Side-chain changes in a minibinder directed against a ferredoxin

The starting design was an 82-residue helical minibinder modelled against a ferredoxin from Thermoanaerobacterales. Structures and binding outcomes alike were computed, and none was measured.

Target sequence: MPKITFMPDNVTVDAPAGKTLLEIAMDNGIEVRHECGGHGMCTTCRCIVQKGRENLSEVNEKEKEKLGAKVLMNYRLSCQTVVNGDATVFVARSTRLD

Starting binder sequence: SFDGAENMSIEELVETAVKHFSPMKKAKEEYEEAKEAGISEKNMLKFFISVFEQMEKEVEEGSEKAKKIRAFKKAFIKLKNN

The two are predicted to dock like this:
Amino acid sequence: MPKITFMPDNVTVDAPAGKTLLEIAMDNGIEVRHECGGHGMCTTCRCIVQKGRENLSEVNEKEKEKLGAKVLMNYRLSCQTVVNGDATVFVARSTRLD
Amino acid sequence: SFDGAENMSIEELVETAVKHFSPMKKAKEEYEEAKEAGISEKNMLKFFISVFEQMEKEVEEGSEKAKKIRAFKKAFIKLKNN
Repeated sequence: MPKITFMPDNVTVDAPAGKTLLEIAMDNGIEVRHECGGHGMCTTCRCIVQKGRENLSEVNEKEKEKLGAKVLMNYRLSCQTVVNGDATVFVARSTRLD
Repeated sequence: SFDGAENMSIEELVETAVKHFSPMKKAKEEYEEAKEAGISEKNMLKFFISVFEQMEKEVEEGSEKAKKIRAFKKAFIKLKNN
């Protein structure tokens, strides 16, 4: 069972393969903004991959379009990122529901 | 002339660039978010090089603004290669 660690809170959760980072966060009570409804049309669900980039789906066309140069700093859209193995991702407080 | 830029750290270059280019205000915020997340200096430098490449495409070739953009881009490249 893949494990995802959400930073900065350092919360590790079970992440069934084939789910998106957004789905995993929400299933585990980690609220991430997703103003476009998880369709990759905004950047409110953005996160930064700290570890395990190779265990996540490749950056897709929607992500390249919305993130631009930020992909070079390991930014991803959580709604577009499919989990295939262990990873650690940073979710800034500016992208969280309080 | 940006002869002093050769000796600047990434932080100094970013602070100076913000004074010259409006796109750098947002780019600096994104860099600071990535730094908090522990992203390597090398990847942050790649990001800024790409930002300056995009700015270069949007200005008239040979203009004073284009020359300034290239000077900053060269400084970021030098840091990345160190």

The binder met the target through its third and fourth helices and the loop between them. On the third, Glu30 and Glu33 formed salt bridges with target Lys70 and Arg46, while Ala34, Glu36 and Ala37 lay across target Met73, Phe90 and Ile48. Ile39 in the loop and Met44 and Phe47 on the fourth helix converged on target Met73. Each step changed binder residues in the parent, the best design up to that point.

1. The first step put isoleucine in place of Glu30 and Glu36, and tyrosine in place of Ser50. The glutamates had met target Lys70 and Phe90 respectively, and the serine had grazed target Ala69 and Leu72. The models suggested that this binder might well bind far less avidly. Ile30 and Tyr50 added nonpolar contact, but the salt bridge disappeared, as did Phe47's contact with target Lys70. Extra packing probably could not replace the charge pair.

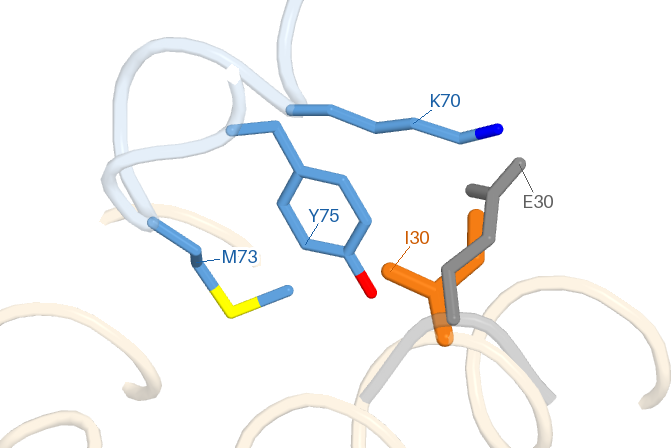
Isoleucine in place of Glu30 near target Lys70, Met73 and Tyr75, with the old side chain gray, the new orange and target residues blue. Throughout, dashed lines are the polar contacts of just the one model drawn; only those that persist from model to model count as bonds in the text.

2. Valine in place of Lys46, which skimmed target Leu72, accompanied tyrosine in place of Phe47, which rested against target Ala69, Lys70 and Met73. The predicted interaction was much weaker than the parent's. Tyr47 kept those partners and Val46 pressed more closely on target Leu72, so the contacts offered no explanation.

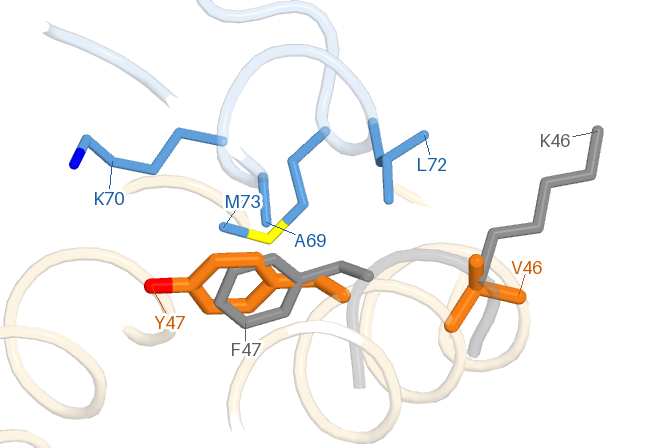
Tyrosine in place of Phe47 and valine in place of Lys46, with target Ala69, Lys70, Leu72 and Met73.

3. Alanine was put in place of both Lys46 and Ser50, fourth-helix residues at the rim near target Leu72. Predicted binding was enhanced, and this design became the parent. The contacts stayed as light as before. Alanine favors helices and may have steadied the one carrying Phe47, although neither change was tried alone.

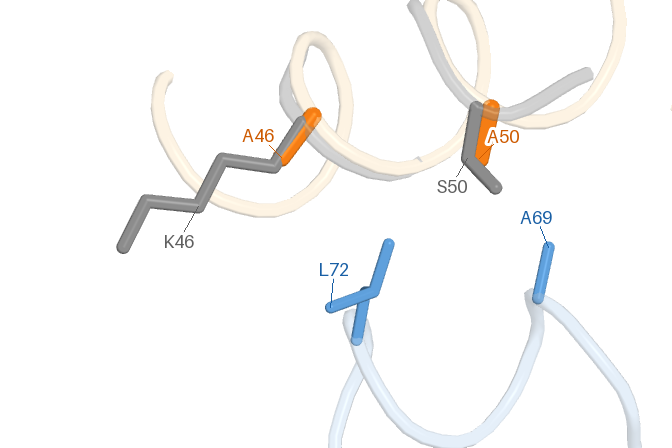
Alanine in place of Ser50 and Lys46, beside target Ala69 and Leu72.

4. Arginine in place of Glu30 and valine in place of Glu33 replaced both salt-bridging residues, alongside serine in place of Ala37, which sat against target Ile48 and Phe90. Computed affinity fell far below the parent's, and no reliable pose emerged. Removing both acids and facing target Lys70 with a positive charge was a plausible cause.

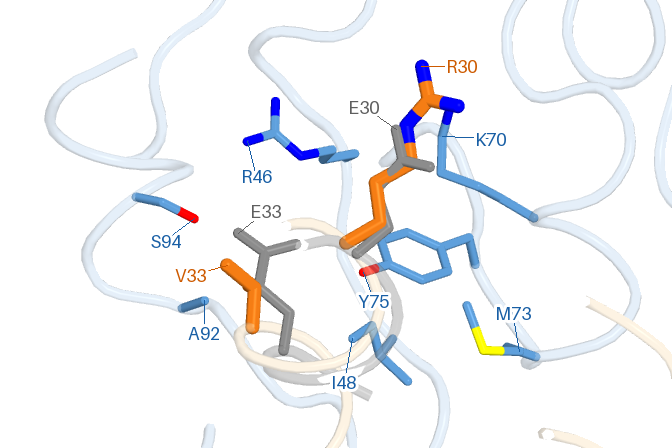
Valine in place of Glu33 and arginine in place of Glu30, overlaid on the parent's pose near target Arg46, Lys70 and Tyr75.

5. This step put glutamine in place of Met44, tyrosine in place of Ala46 and leucine in place of Phe47. The methionine and phenylalanine had flanked target Met73, and the alanine had brushed target Leu72. The binder was expected to bind much less tightly. Leu47 kept its partners and Tyr46 reached target Met73, but Gln44 made no lasting contact. Glu30 and Glu33 lost their hydrogen bonds to target Tyr75, suggesting that the binder had shifted.

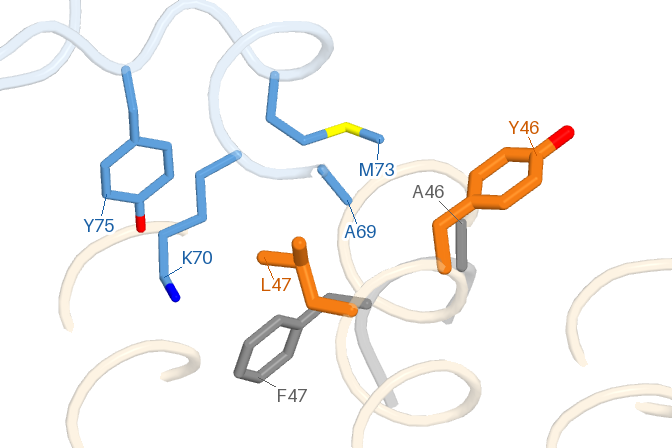
Leucine in place of Phe47 and tyrosine in place of Ala46, with the parent overlaid on the new pose near target Lys70, Met73 and Tyr75.

6. Glycine in place of Ala37 and leucine in place of Phe47 shrank the residues facing target Ile48 and Phe90 and the target helix around Lys70. Modelled binding dropped sharply. Gly37 retained only a backbone hydrogen bond with target Gln50, Leu47 reached only target Met73, and the hydrogen bonds to target Tyr75 vanished. Both nonpolar patches were probably underfilled.

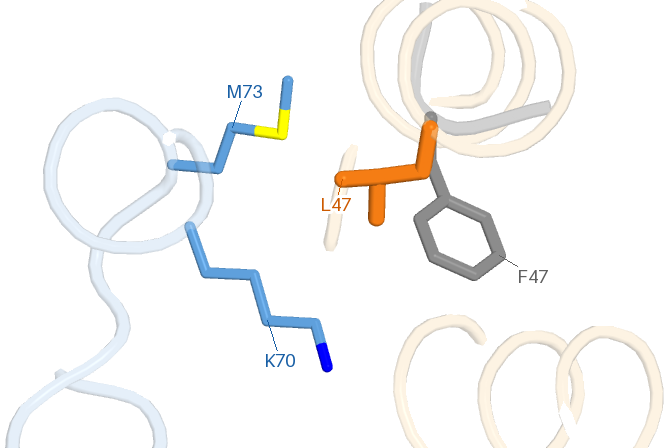
Leucine in place of Phe47, with the parent overlaid on the new pose beside target Lys70 and Met73.

7. Aspartate in place of Glu30, the partner of target Lys70, came with phenylalanine in place of Ala37 and histidine in place of Ala46, which bordered target Ile48 and Leu72 respectively. This binder was predicted to bind far less avidly and could not be placed with confidence. A ring probably did not fit where a methyl group had already reached the target's strands.

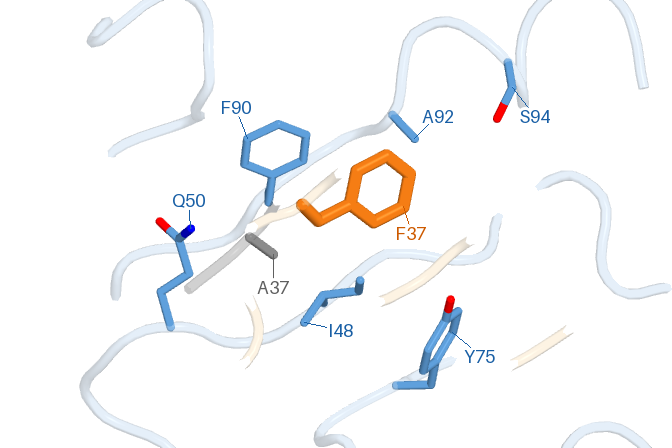
Phenylalanine in place of Ala37, with target Ile48, Gln50, Tyr75 and Phe90.

8. Aspartate in place of Gly4 and tyrosine in place of Ala71, both without steady target contact, joined arginine in place of Phe47, the ring against target Lys70 and Met73. The computed interaction was far weaker than the parent's, and its geometry was uncertain. A cation likely suited this greasy, lysine-bordered patch poorly, though the other changes might have disturbed the fold.

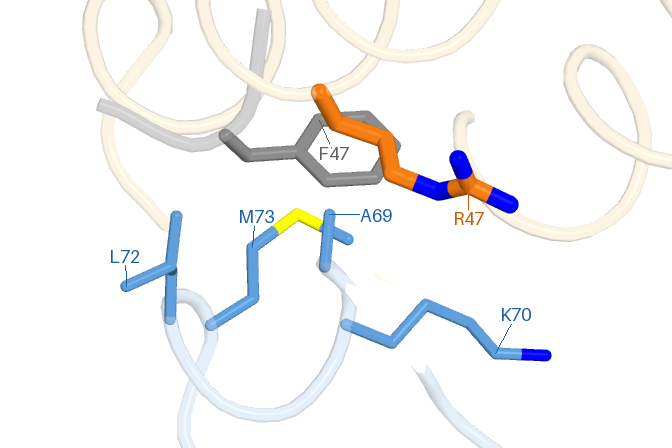
Arginine in place of Phe47, with target Ala69, Lys70, Leu72 and Met73.

9. Alanine in place of Glu33, which bonded to target Arg46, Tyr75 and Ser94, was paired with tyrosine in place of Phe47 against the target helix. Predicted binding was roughly maintained, and the parent was kept. Ala33 made only glancing contacts, but Glu30 switched from target Lys70 to Arg46 and gained a hydrogen bond to target Tyr75, perhaps compensating. Tyr47 kept the ring's contacts, so tyrosine was evidently tolerable here.

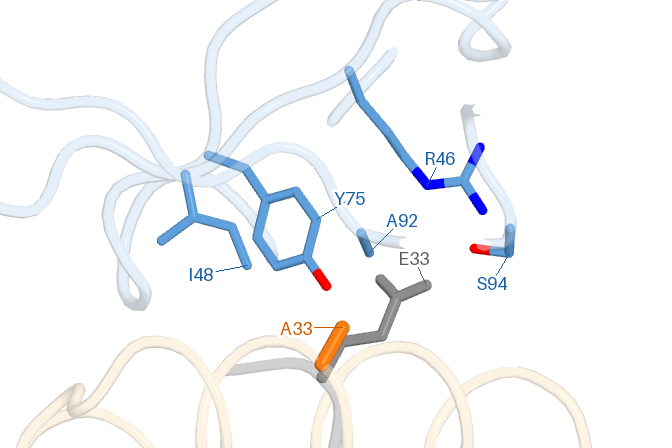
Alanine in place of Glu33, with target Arg46, Tyr75, Ala92 and Ser94.

10. Methionine was put in place of Glu36, which leaned on target Phe90, and leucine in place of Phe47, beside target Met73. The pair greatly lowered computed affinity and left no dependable pose. As in steps 5 and 6, losing the aromatic ring was a possible cause.

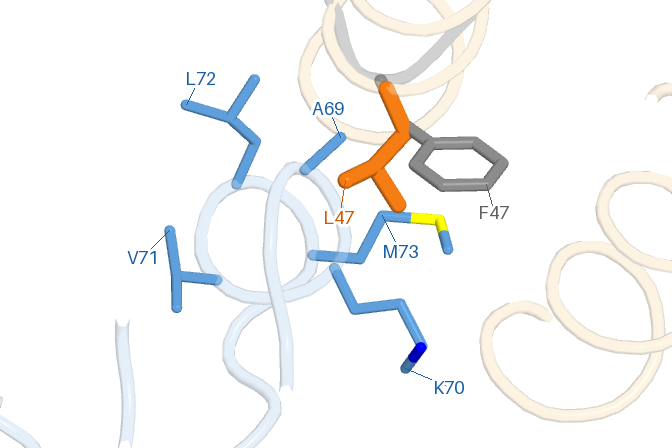
Leucine in place of Phe47, overlaid on the parent's pose near target Ala69, Lys70 and Met73.

11. Leucine went in place of Tyr31, Ala34 and Ala37 on the third helix. The tyrosine had skimmed target Met73, while the alanines lay against target Met73, Ile48 and Phe90. Much looser binding was expected, and the complex was poorly defined. Two larger side chains probably held the helix off the target.

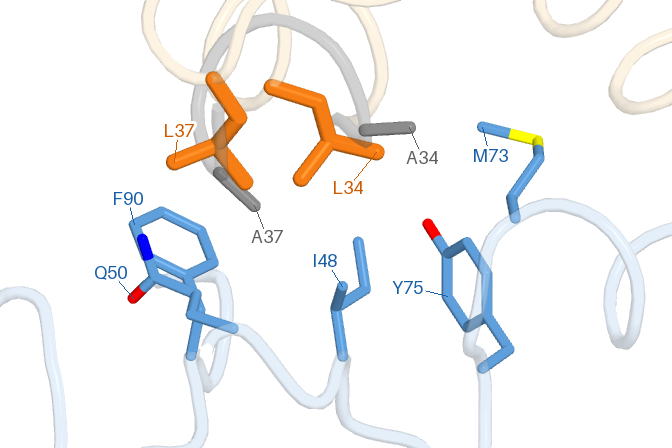
Leucine in place of Ala34 and Ala37, with target Ile48, Met73, Tyr75 and Phe90.

12. Leucine in place of Ala37, facing target Ile48 and Phe90, was combined with alanine in place of Phe47, facing the target helix. Predicted binding fell steeply, without a credible pose. The pair likely crowded one patch while emptying the other.

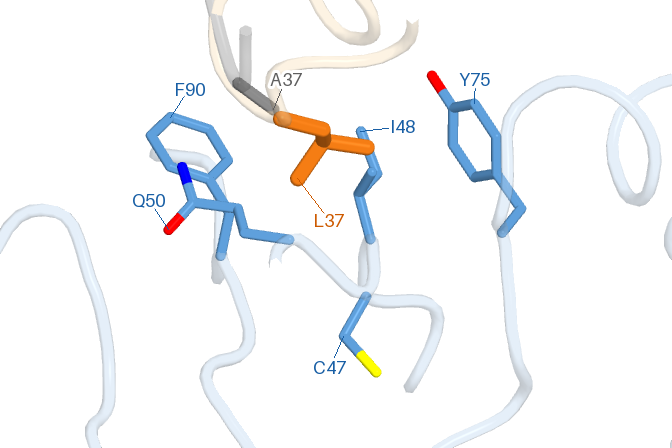
Leucine in place of Ala37, overlaid on the parent's pose near target Ile48, Gln50 and Phe90.

13. This step introduced serine in place of Ala34 and phenylalanine in place of Met44, both neighbors of target Met73, and aspartate in place of Glu36, against target Phe90. The models indicated far less avid binding. Phe44 still met target Met73, but Ser34 met target Tyr75 instead, and Asp36 scarcely reached target Phe90. A more polar, less closely fitted third helix may have been responsible.

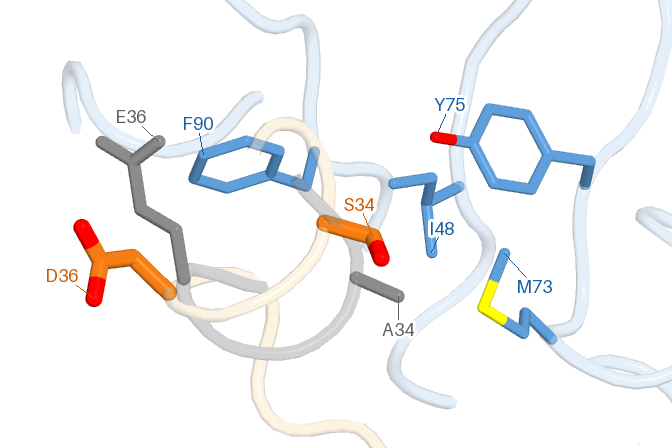
Serine in place of Ala34 and aspartate in place of Glu36, with target Ile48, Met73, Tyr75 and Phe90.

14. Asparagine in place of Glu36, lysine in place of Ile39 and aspartate in place of Phe47 altered residues touching target Phe90, Ile48 and Met73. The modelled interaction was much weaker than the parent's, with no trustworthy arrangement. Burying two charges around target Met73 would presumably have been costly.

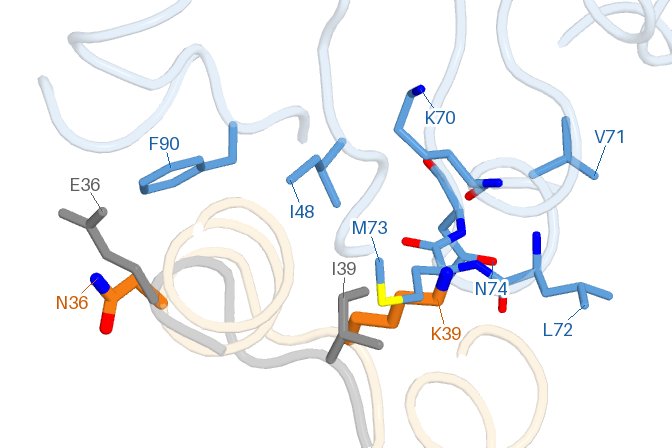
Lysine in place of Ile39 and asparagine in place of Glu36, overlaid on the parent's pose near target Ile48, Met73 and Phe90.

15. Glutamine in place of Glu30 neutralized the partner of target Lys70, and leucine in place of Ala37 enlarged the residue against target Ile48 and Phe90. Predicted binding was greatly reduced, and the binder's position was unresolved. Either the lost charge or the added bulk could have accounted for this.

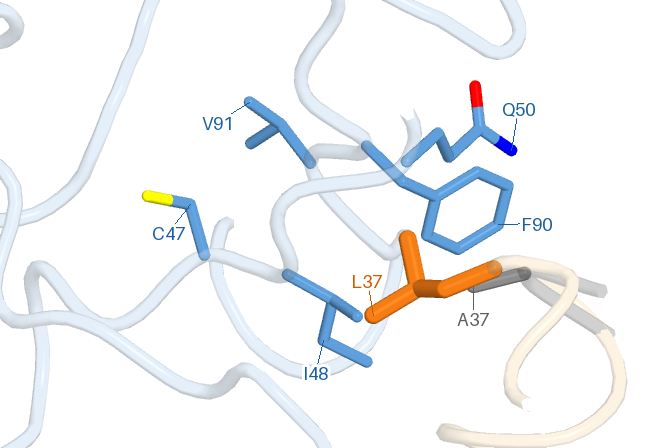
Leucine in place of Ala37, overlaid on the parent's pose beside target Ile48, Gln50 and Phe90.

16. Glycine in place of Glu36 and threonine in place of Ala37, both on target Phe90, accompanied tyrosine in place of Phe47, on target Met73. Computed affinity sank well below the parent's, and no convincing pose was found. Since step 9 had tolerated the tyrosine, suspicion fell on glycine and threonine, both poor helix formers.

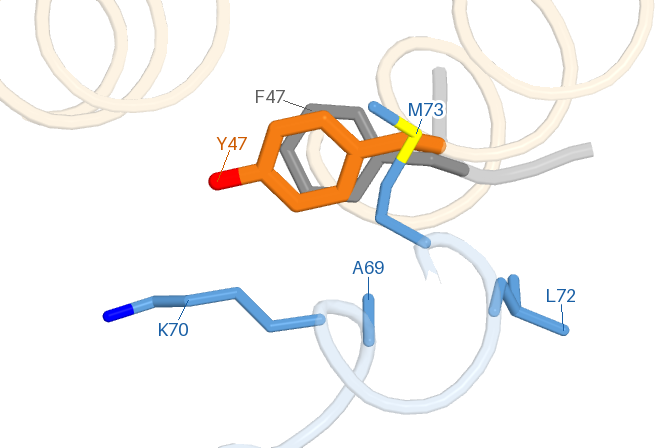
Tyrosine in place of Phe47, with target Ala69, Lys70, Leu72 and Met73.

17. Aspartate in place of Glu30, the partner of target Lys70, came with leucine in place of Asn43 and lysine in place of Met44. The asparagine had grazed target Leu72, Met73 and Asn74, and the methionine had rested on target Met73. The binder was expected to bind more tightly and became the parent. Asp30 kept the salt bridge, Leu43 remained peripheral, and Lys44 still lay against target Met73, presumably through its hydrocarbon stem. Ile39 lost target Asn74 and Lys26 approached the like-charged target Lys70, so the contacts did not explain the gain.

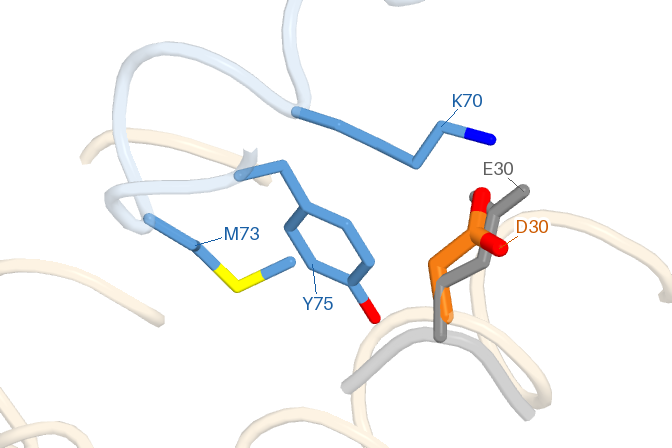
Aspartate in place of Glu30, with target Lys70, Met73 and Tyr75.

18. Valine was put in place of Ala34, against target Met73, with lysine in place of Leu43 and phenylalanine in place of Ala50, both near target Leu72. Predicted binding dropped. Val34 added contacts with target Ile48 and Tyr75, and Phe50 settled against target Ala69 and Leu72, but Lys43 came close to target Arg53. Repulsion or crowding may have outweighed the extra packing.

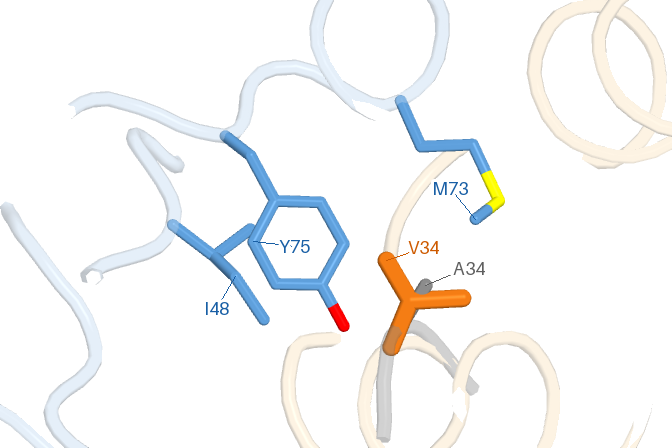
Valine in place of Ala34, with target Ile48, Met73 and Tyr75.

19. Glutamate in place of Ala37 and lysine in place of Phe47 charged the residues facing target Ile48, Phe90 and Met73. The binder was predicted to bind far less avidly and had no well-defined pose. Both patches probably resisted burying a charge.

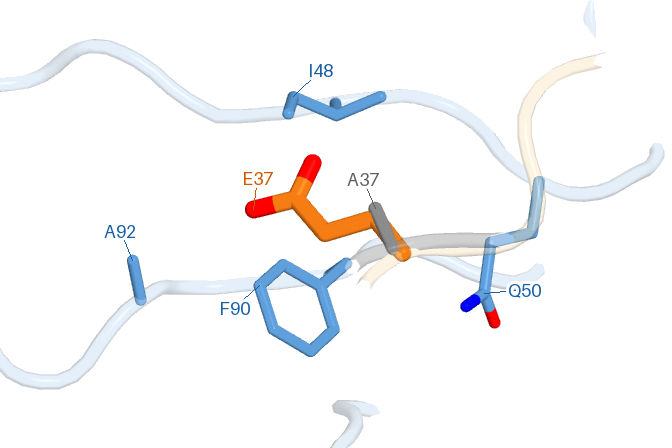
Glutamate in place of Ala37, overlaid on the parent's pose near target Ile48, Gln50 and Phe90.

The best design was that of step 17, carrying Asp30, Leu43, Lys44, Ala46 and Ala50. Its interface was modelled with confidence, and its predicted binding exceeded that of the starting design.

Final binder sequence: SFDGAENMSIEELVETAVKHFSPMKKAKEDYEEAKEAGISEKLKLAFFIAVFEQMEKEVEEGSEKAKKIRAFKKAFIKLKNN

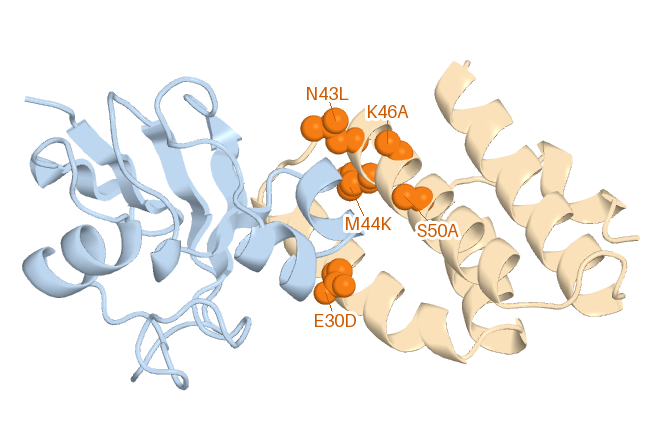
The final complex, with the target pale blue, the binder pale orange and side chains differing from the start as orange spheres.

Because changes always came in groups, the preferences of single positions remained inferences. The predictions favored an acid at binder position 30 for target Lys70, and Glu33 for target Arg46, Tyr75 and Ser94, although losing Glu33 was tolerated when Glu30 took over its salt bridge. They favored alanine at 34 and especially 37, where the helix lay close to the target, with Glu36 against target Phe90. Around target Met73 they favored Ile39, an aromatic ring at 47 and a long side chain such as lysine or methionine at 44, with alanines at rim positions 46 and 50. They disfavored replacing Ala37, removing the ring at 47, charging the nonpolar patches, and placing a cation near target Arg53.